# Fitting a helical minibinder to ScpB

How does a small protein cover a greasy surface ringed with charges? It has to bury hydrocarbon closely without stranding polar groups away from water. That was the problem posed by this site on the SMC-Scp complex subunit ScpB. Structures and outcomes here were all computed, and nothing was measured at the bench.

The target: MEKQQLRNIIEGALLAYGQPLSIEKLHSLFVLESTETYAGGKVQIEKKEIIEALEELQLACEGCGYELKEVASGWRFQVREEIAPWVNKLWEEKPQRYSRALMETLAIIAYRQPITRGDIEEIRGVAVSSTIIRTLSEREWIRVIGQRDVPGRPSLYATTKPFLDYFNLQSLDELPSLKELTDIESLTPELELEAVTSEQSEGGQVASSEVDAEIYTEGSNDENITGEGTG

The starting binder, of 79 residues: MKEKIKEMAKKVLKFVKEEAKKSGSEEFEEYFEEAIEELLDLVNSSDDSISESTSELILITVEFIVLPAKFYFNGPRII

Modelled complex:
Amino acid sequence: MEKQQLRNIIEGALLAYGQPLSIEKLHSLFVLESTETYAGGKVQIEKKEIIEALEELQLACEGCGYELKEVASGWRFQVREEIAPWVNKLWEEKPQRYSRALMETLAIIAYRQPITRGDIEEIRGVAVSSTIIRTLSEREWIRVIGQRDVPGRPSLYATTKPFLDYFNLQSLDELPSLKELTDIESLTPELELEAVTSEQSEGGQVASSEVDAEIYTEGSNDENITGEGTG
Amino acid sequence: MKEKIKEMAKKVLKFVKEEAKKSGSEEFEEYFEEAIEELLDLVNSSDDSISESTSELILITVEFIVLPAKFYFNGPRII
Repeated sequence: MEKQQLRNIIEGALLAYGQPLSIEKLHSLFVLESTETYAGGKVQIEKKEIIEALEELQLACEGCGYELKEVASGWRFQVREEIAPWVNKLWEEKPQRYSRALMETLAIIAYRQPITRGDIEEIRGVAVSSTIIRTLSEREWIRVIGQRDVPGRPSLYATTKPFLDYFNLQSLDELPSLKELTDIESLTPELELEAVTSEQSEGGQVASSEVDAEIYTEGSNDENITGEGTG
Repeated sequence: MKEKIKEMAKKVLKFVKEEAKKSGSEEFEEYFEEAIEELLDLVNSSDDSISESTSELILITVEFIVLPAKFYFNGPRII
């Protein structure tokens, strides 16, 4: 198979599939069909050639508004970060708000996995809501990977490949590290960081900080408390 | 430990603000800023009363927030 045709086939698959494609899945496109036992069949295209084609496609995207990115589940086309703020305006979708408790729970799982619900509760100092676990599981961001061999056999939670794909990561090694945040990663060091953002600029009306009403509205979020824009 | 938490929370807050400026999304910026500012206020208001458990939770949460802030604000639209 010619190199250009191979690249075109891979490009078309990436465009049409709508999900990340692994090297293994791309390779399967060039394997003989089900009639063969395949153990003895020759693969016309080696995985090395697929990797080279992906790298060439990635290079060909330079200067475009999109890129070819590898995430945990494989490769996908996506809009470049510097272009995304413009393109994302085409959608009126609002960001989904996650409670602080959900973010804390997810963060603990991500950094301390494999972990039990009891261990999470010990770190948080409060019980872990079954609603939070269900939400994270329904999003496929966490799953049970086993049980701890202690009385009760509690489930062990871990993050998933969908979690990594959603956050544009190849692996858990790419999770943010506070040791590296000050470096060249994404922040320009310095400037007027001297607490210009300190609470001093606020003061005054602090009395209204009992706003944990978010938790309170869980059972009655339709009370027009949030949607009383009826005013 | 307390100084370390304060320093990292401030860096992450600056990061969140910078990412939000790139995206123009004030709603999500506000959400993450509020979470970080609450943690920073907690640290600033306590001398050395922060328990080890609470300190660990703050560090883990601050570490994690960088990820959704970066991806959600400036994450690419999947084609």

The binder laid its third helix across the target and paired its tail with a target strand. Substitutions always refer to the binder. Each variant was built on, and compared with, the best design so far, which we will call the reference.

## The middle of the third helix

We begin with F64L. The phenylalanine lay among target L106, A107, Y111 and F163. This substitution weakened predicted binding, and no reliable pose emerged. Leucine is just as greasy but smaller, so it probably could not fill the space of the ring.

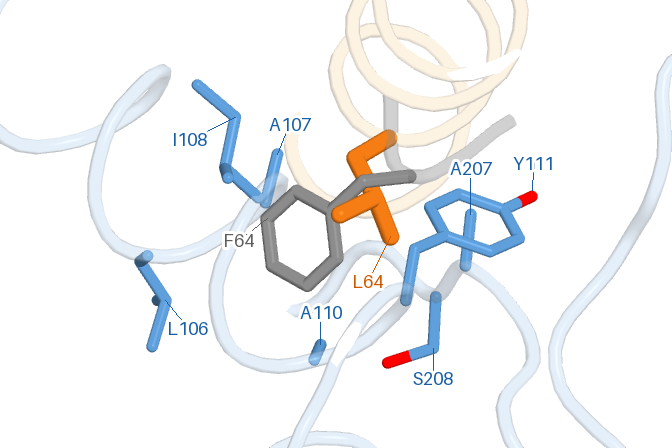
F64L beside target L106, A107 and Y111, with the old side chain gray, the new one orange and target residues blue. Dashes in these pictures mark polar contacts in a single prediction; the text goes by what most predictions agree on, which may be fewer bonds.

Next came E63W+G75D. E63 touched target L178 and hydrogen-bonded to its backbone, while G75 grazed target A84 and N88. The model expected binding to fall, and could not place the binder with confidence. Either the bulky indole or the new charge might have been responsible.

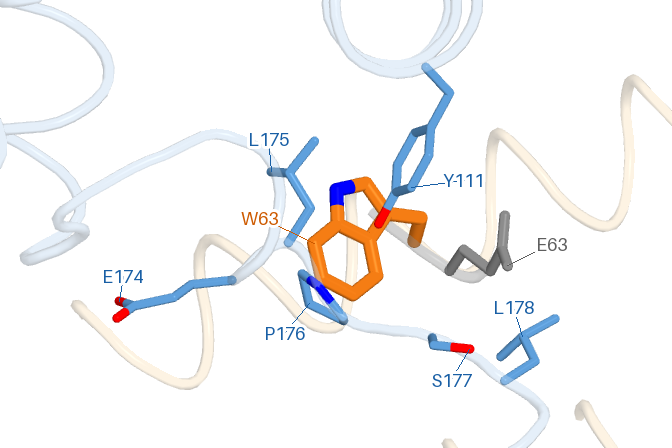
E63W, laid onto the earlier pose, near target Y111, S177 and L178.

In S53D+I60L, the serine had only brushed target I123, and the isoleucine had rested on target A107 and Y111. The computed verdict was improvement, so this became the reference. The pose shifted, leaving L60 on Y111 and D53 without a steady partner. Binder K11 reached target E185, and binder P68 reached target Y98. Leucine suits a helix better than isoleucine does, which may have helped, though the pair was tested together.

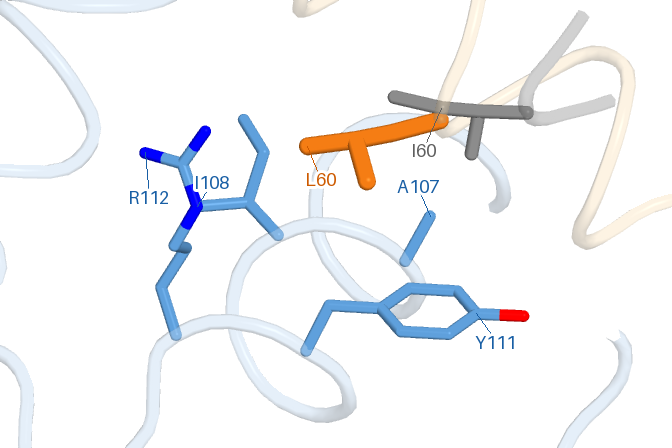
I60L among target A107, I108, Y111 and R112.

P68V replaced a proline lying against target Y98 and F167. It greatly strengthened the predicted association and was carried forward. Valine kept only Y98, but binder D53 and E56 gained target I123, and binder L60 gained target I108. Proline lacks the amide hydrogen that a helix needs, so removing it probably let this helix seat better along its length.

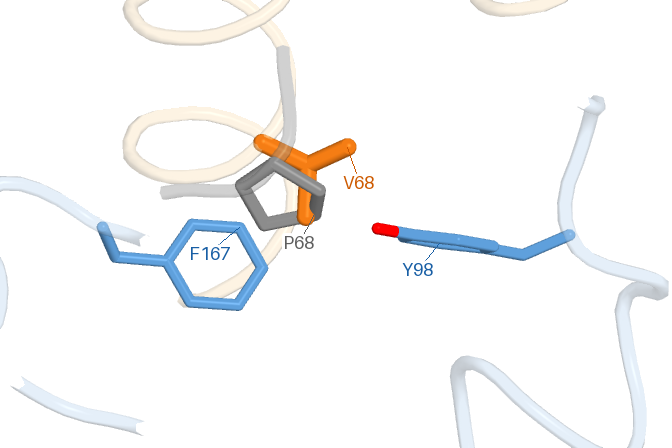
P68V with target Y98 and F167.

## The helix and its flanks

K4E+F64Y+Y72W changed three positions. K4 had no steady partner, and F64 now touched target M103 along with its earlier neighbors. Y72 lay on target P95 and Y98 and hydrogen-bonded to the Q96 backbone. Predicted affinity was far lower than the reference's. In a shifted pose, Y64 lost L106, Y111 and F163, while W72 lost Y98 and the hydrogen bond. A hydroxyl may fit poorly in the greasy pocket, but the larger ring at 72 could also have contributed.

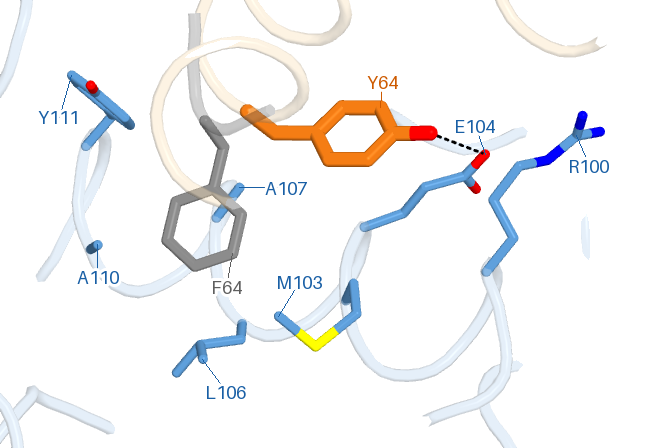
F64Y near target M103, E104, A107 and Y111.

Then came E63L+G75H. E63 lay against target Y111, S177 and L178, still bonded to the L178 backbone, and the G75 backbone hydrogen-bonded to target N88. This variant seemed, by computation, to bind more strongly, and it became the reference. As the pose adjusted, L63 gave up the hydrogen bond but added target L181. H75 kept its bond and settled against target N88 and P95. Hydrocarbon plausibly suited the leucine-rich patch better than a carboxylate, although the histidine may share the credit.

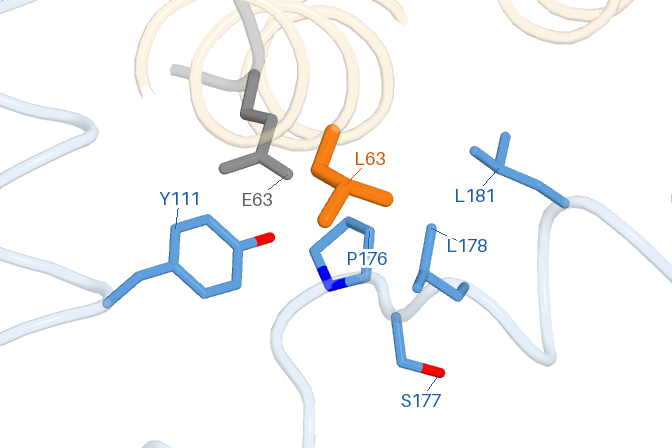
E63L beside target Y111, L178 and L181.

In I5L+I58V+L59I+F71H, only F71 had steady target contacts, with Y166 and F167. The set strengthened predicted binding and was kept. H71 retained both neighbors and added hydrogen bonds to Y166, including its backbone. The pose shifted, binder V68 gained target F167, and binder K70 formed a salt bridge with target E81. A ring that both packs and hydrogen-bonds is an attractive explanation, but the other three substitutions could have reshaped the binder from within.

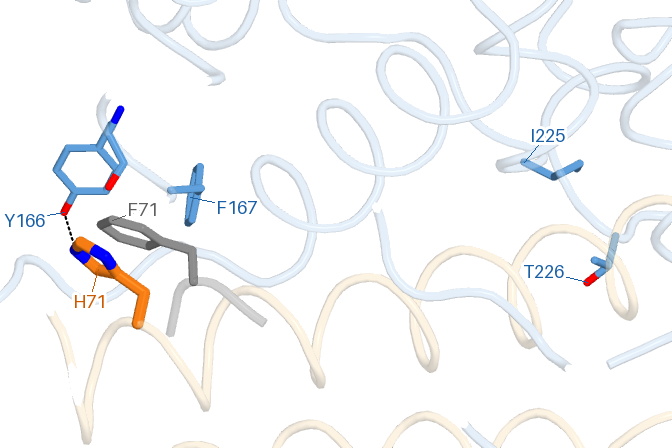
F71H beside target Y166 and F167.

## Around the rim and along the tail

F28M replaced a ring resting on target K94 and P95. The model expected binding to hold, so the reference stayed. Methionine kept P95 alone, and nearby polar contacts were traded. This edge apparently did not require an aromatic residue.

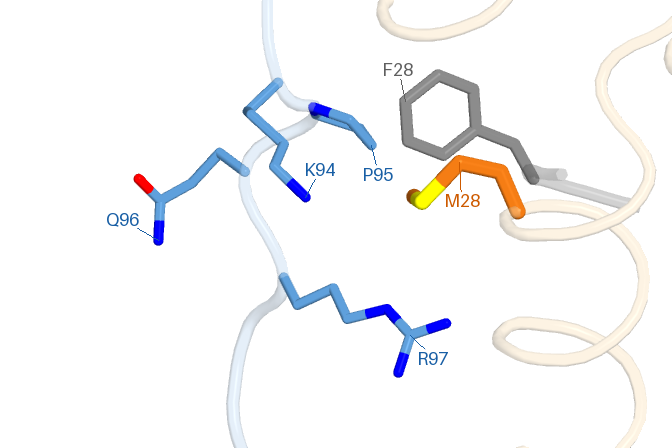
F28M near target K94 and P95.

E27R+L39M+F64D+R77I reached across the interface. E27 formed salt bridges with target K94 and R97, L39 grazed target E104, and F64 filled its pocket. R77 paired backbones with target V79, lay on W91 and hydrogen-bonded to N88. The predicted verdict was severe impairment, with no trustworthy pose. Burying a carboxylate at 64 and setting an arginine opposite two positive charges were both likely costs, though neither was isolated.

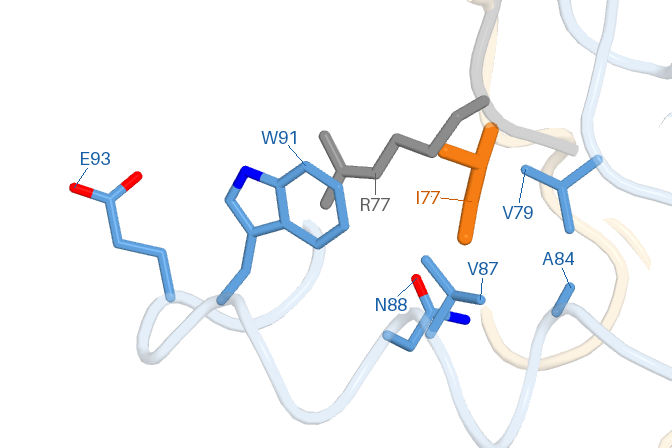
R77I near target V79, N88 and W91.

S25D changed a loop serine with no steady target contact. It left the modelled association about the same and was not kept. The aspartate found no partner either, and presumably faced solvent.

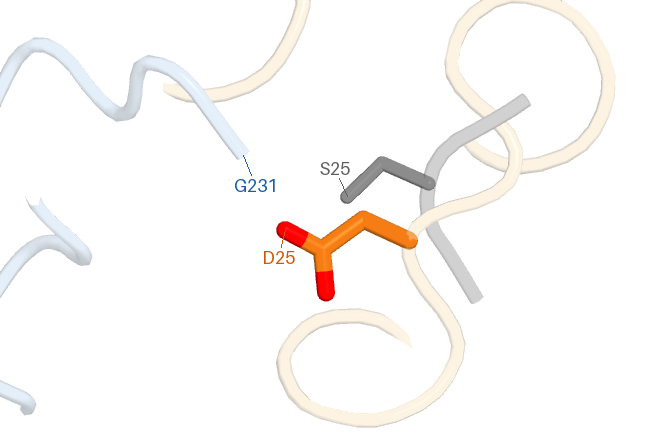
S25D with target G231.

E37D shortened a glutamate on the second helix that also lacked a steady partner. Predicted affinity matched that of the reference, which stayed. The aspartate kept the charge and remained clear of the target, so little had apparently changed.

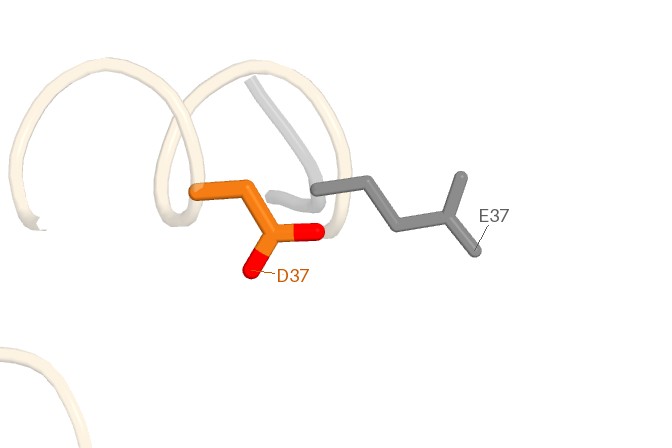
E37D, with no target residue close enough to draw.

In D53S+I59A, the aspartate had been touching target E122 and I123, while I59 had no lasting contact. The variant was predicted to bind about as strongly as the reference and was set aside. S53 still touched I123. This suggested that the aspartate was dispensable, and that L60 may have mattered more in their earlier pairing.

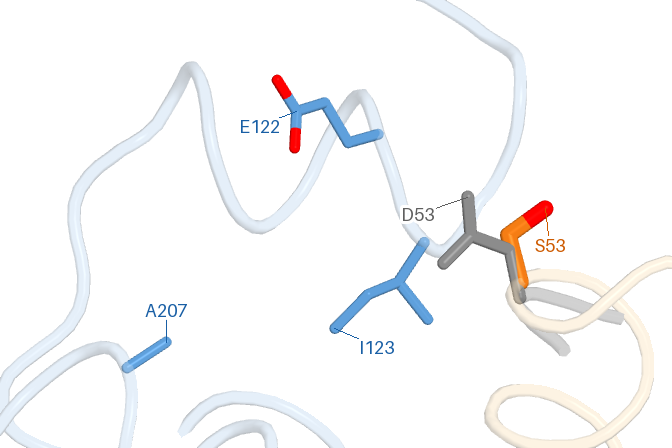
D53S near target E122 and I123.

F15Y added a hydroxyl to a first-helix ring with no steady partner. It left predicted binding essentially as it was, and was not adopted. The pose shifted, Y15 met target I184, and binder K14 met target T188, while binder S23 lost target P85. New contacts at the periphery need not add up to a gain.

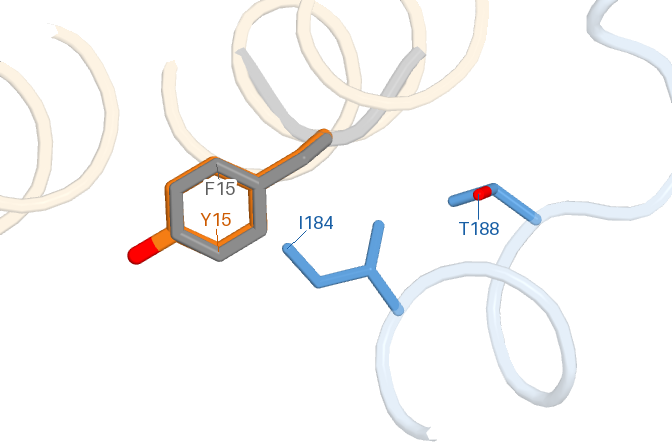
F15Y near target I184 and T188, with the old binder laid onto the new pose.

## The aromatic contacts and the charged edges

K4F+F64L+H71V+R77G altered the unpartnered K4, the ring in the pocket, the histidine bonded to target Y166, and the arginine on target V79 and W91. The model expected binding to fall. In the shifted pose, L64 lost Y111 and F163, V71 kept only F167, and G77 scarcely reached W91. Three interface side chains had shrunk at once, so the blame could not be divided, but the result echoed F64L alone.

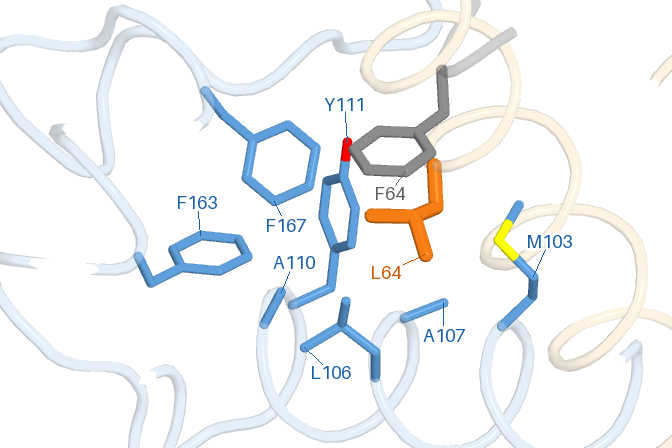
F64L among target M103, L106, A107, Y111 and F163.

Next was Y31D+L42N+Y72F+N74I. Y31 lay on target R97 and M103 and hydrogen-bonded to the Y98 backbone. Y72 covered target P95 through R97, bonding to the Q96 and R97 backbones. L42 had no steady partner, and N74 skimmed target E81 and its neighbors. The computed verdict was a large impairment. D31 made a salt bridge with R97 but lost its other contacts, F72 kept only P95, N42 grazed target R100, and I74 touched E81. Perhaps the salt bridge could not replace the tyrosine's packing, or the polar N42 unsettled the binder's fold.

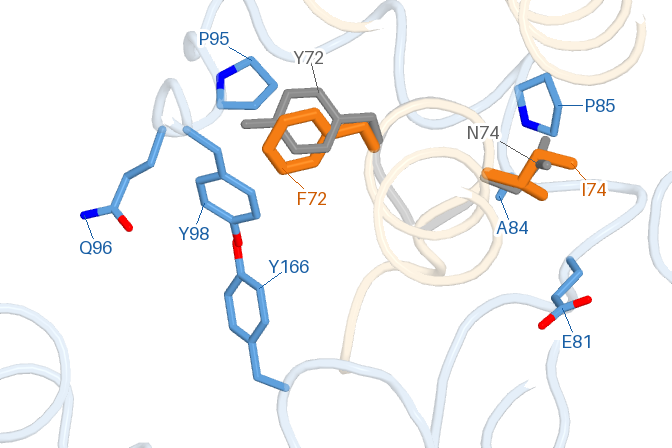
Y72F and N74I near target E81, P85, P95 and Q96.

In K4F+V12T+L57R, K4 was free of the target, V12 touched target L181, and L57 lay on target E104 and R124. The predicted association was about unchanged, and the reference stayed. F4 reached target L178, while T12 loosened against L181. R57 formed a salt bridge with E104 and a hydrogen bond to the R124 backbone, but binder E27 lost its bridge to target K94. Gains and losses may have cancelled.

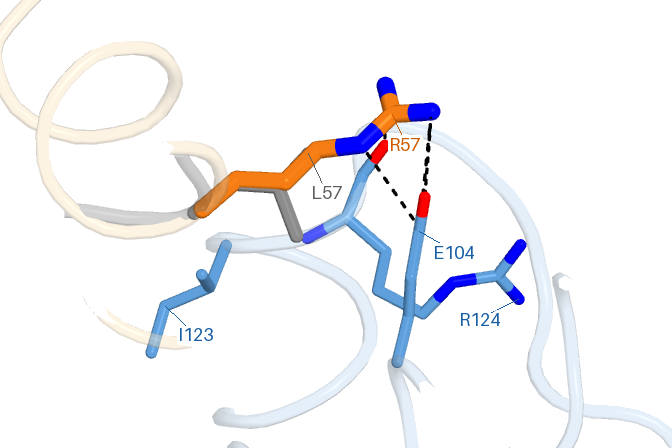
L57R near target E104, I123 and R124, with the old binder laid onto the new pose.

K4E+E38H+Y72F changed the unpartnered lysine, a glutamate salt-bridged to target R100, and the tyrosine bonded to the target's Q96 and R97 backbones. Predicted affinity was higher, and this variant became the reference. E4 touched nothing steadily, and H38 hydrogen-bonded to R100 while still lying against it. F72 lost the hydrogen bonds but spread over target P95 through Y98, and binder V68 gained target M103. Closer packing may have helped. However, K4E and Y72F had each appeared in a much poorer variant, so their company mattered and no single substitution could be credited.

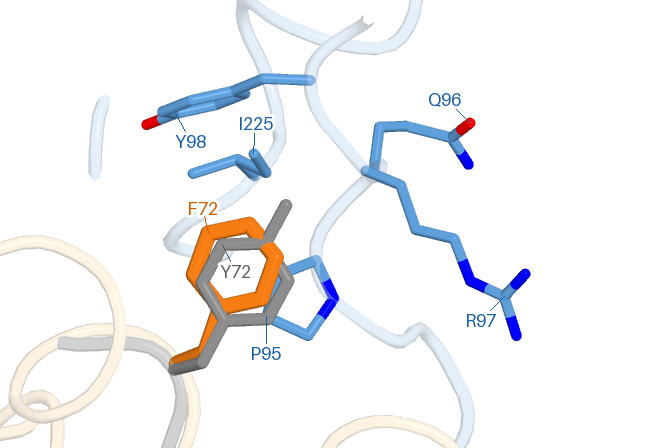
Y72F along target P95, Q96, R97 and Y98, with the old binder laid onto the new pose.

## The whole interface

That variant was the best overall, with a confidently modelled interface and predicted binding far better than at the start. It carried K4E+I5L+E38H+S53D+I58V+L59I+I60L+E63L+P68V+F71H+Y72F+G75H.

Its sequence: MKEELKEMAKKVLKFVKEEAKKSGSEEFEEYFEEAIEHLLDLVNSSDDSISEDTSELVILTVLFIVLVAKHFFNHPRII

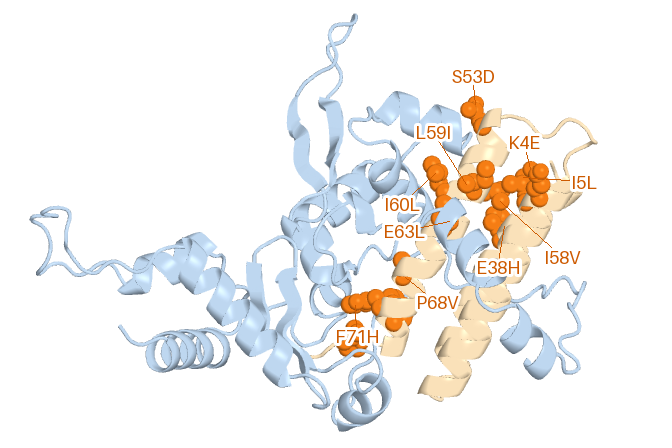
The final complex, with the target pale blue, the binder pale orange and side chains that differ from the start as orange spheres.

So what did this target want? The predictions favored a proline-free third helix with a hydrophobic face. At its center was binder F64, enclosed by target M103, L106, A107, Y111 and F163. Valine at 68, against target Y98, M103 and F167, gave the clearest single gain. The favored designs flanked these with binder L60 near target I108 and Y111, L63 near target L178, and L67 near target F167 and P176.

Farther out, they placed a hydrogen-bonding histidine at 71 against target Y166, and aromatic rings at 31 and 72 along the target loop around R97. Binder R77 and I79 paired backbones with target V79 and F77. Support for these positions came from combined substitutions or persistent contacts, so it was less direct. Binder positions 15, 25, 28, 37 and 53 tolerated the changes tried.

The predictions argued against replacing F64, since every variant with leucine, tyrosine or aspartate there fared worse. They also counseled caution with tryptophan at 63 or 72, with stripping the side chains from 31, 71 or 77, and with trusting a new salt bridge to make up for lost packing.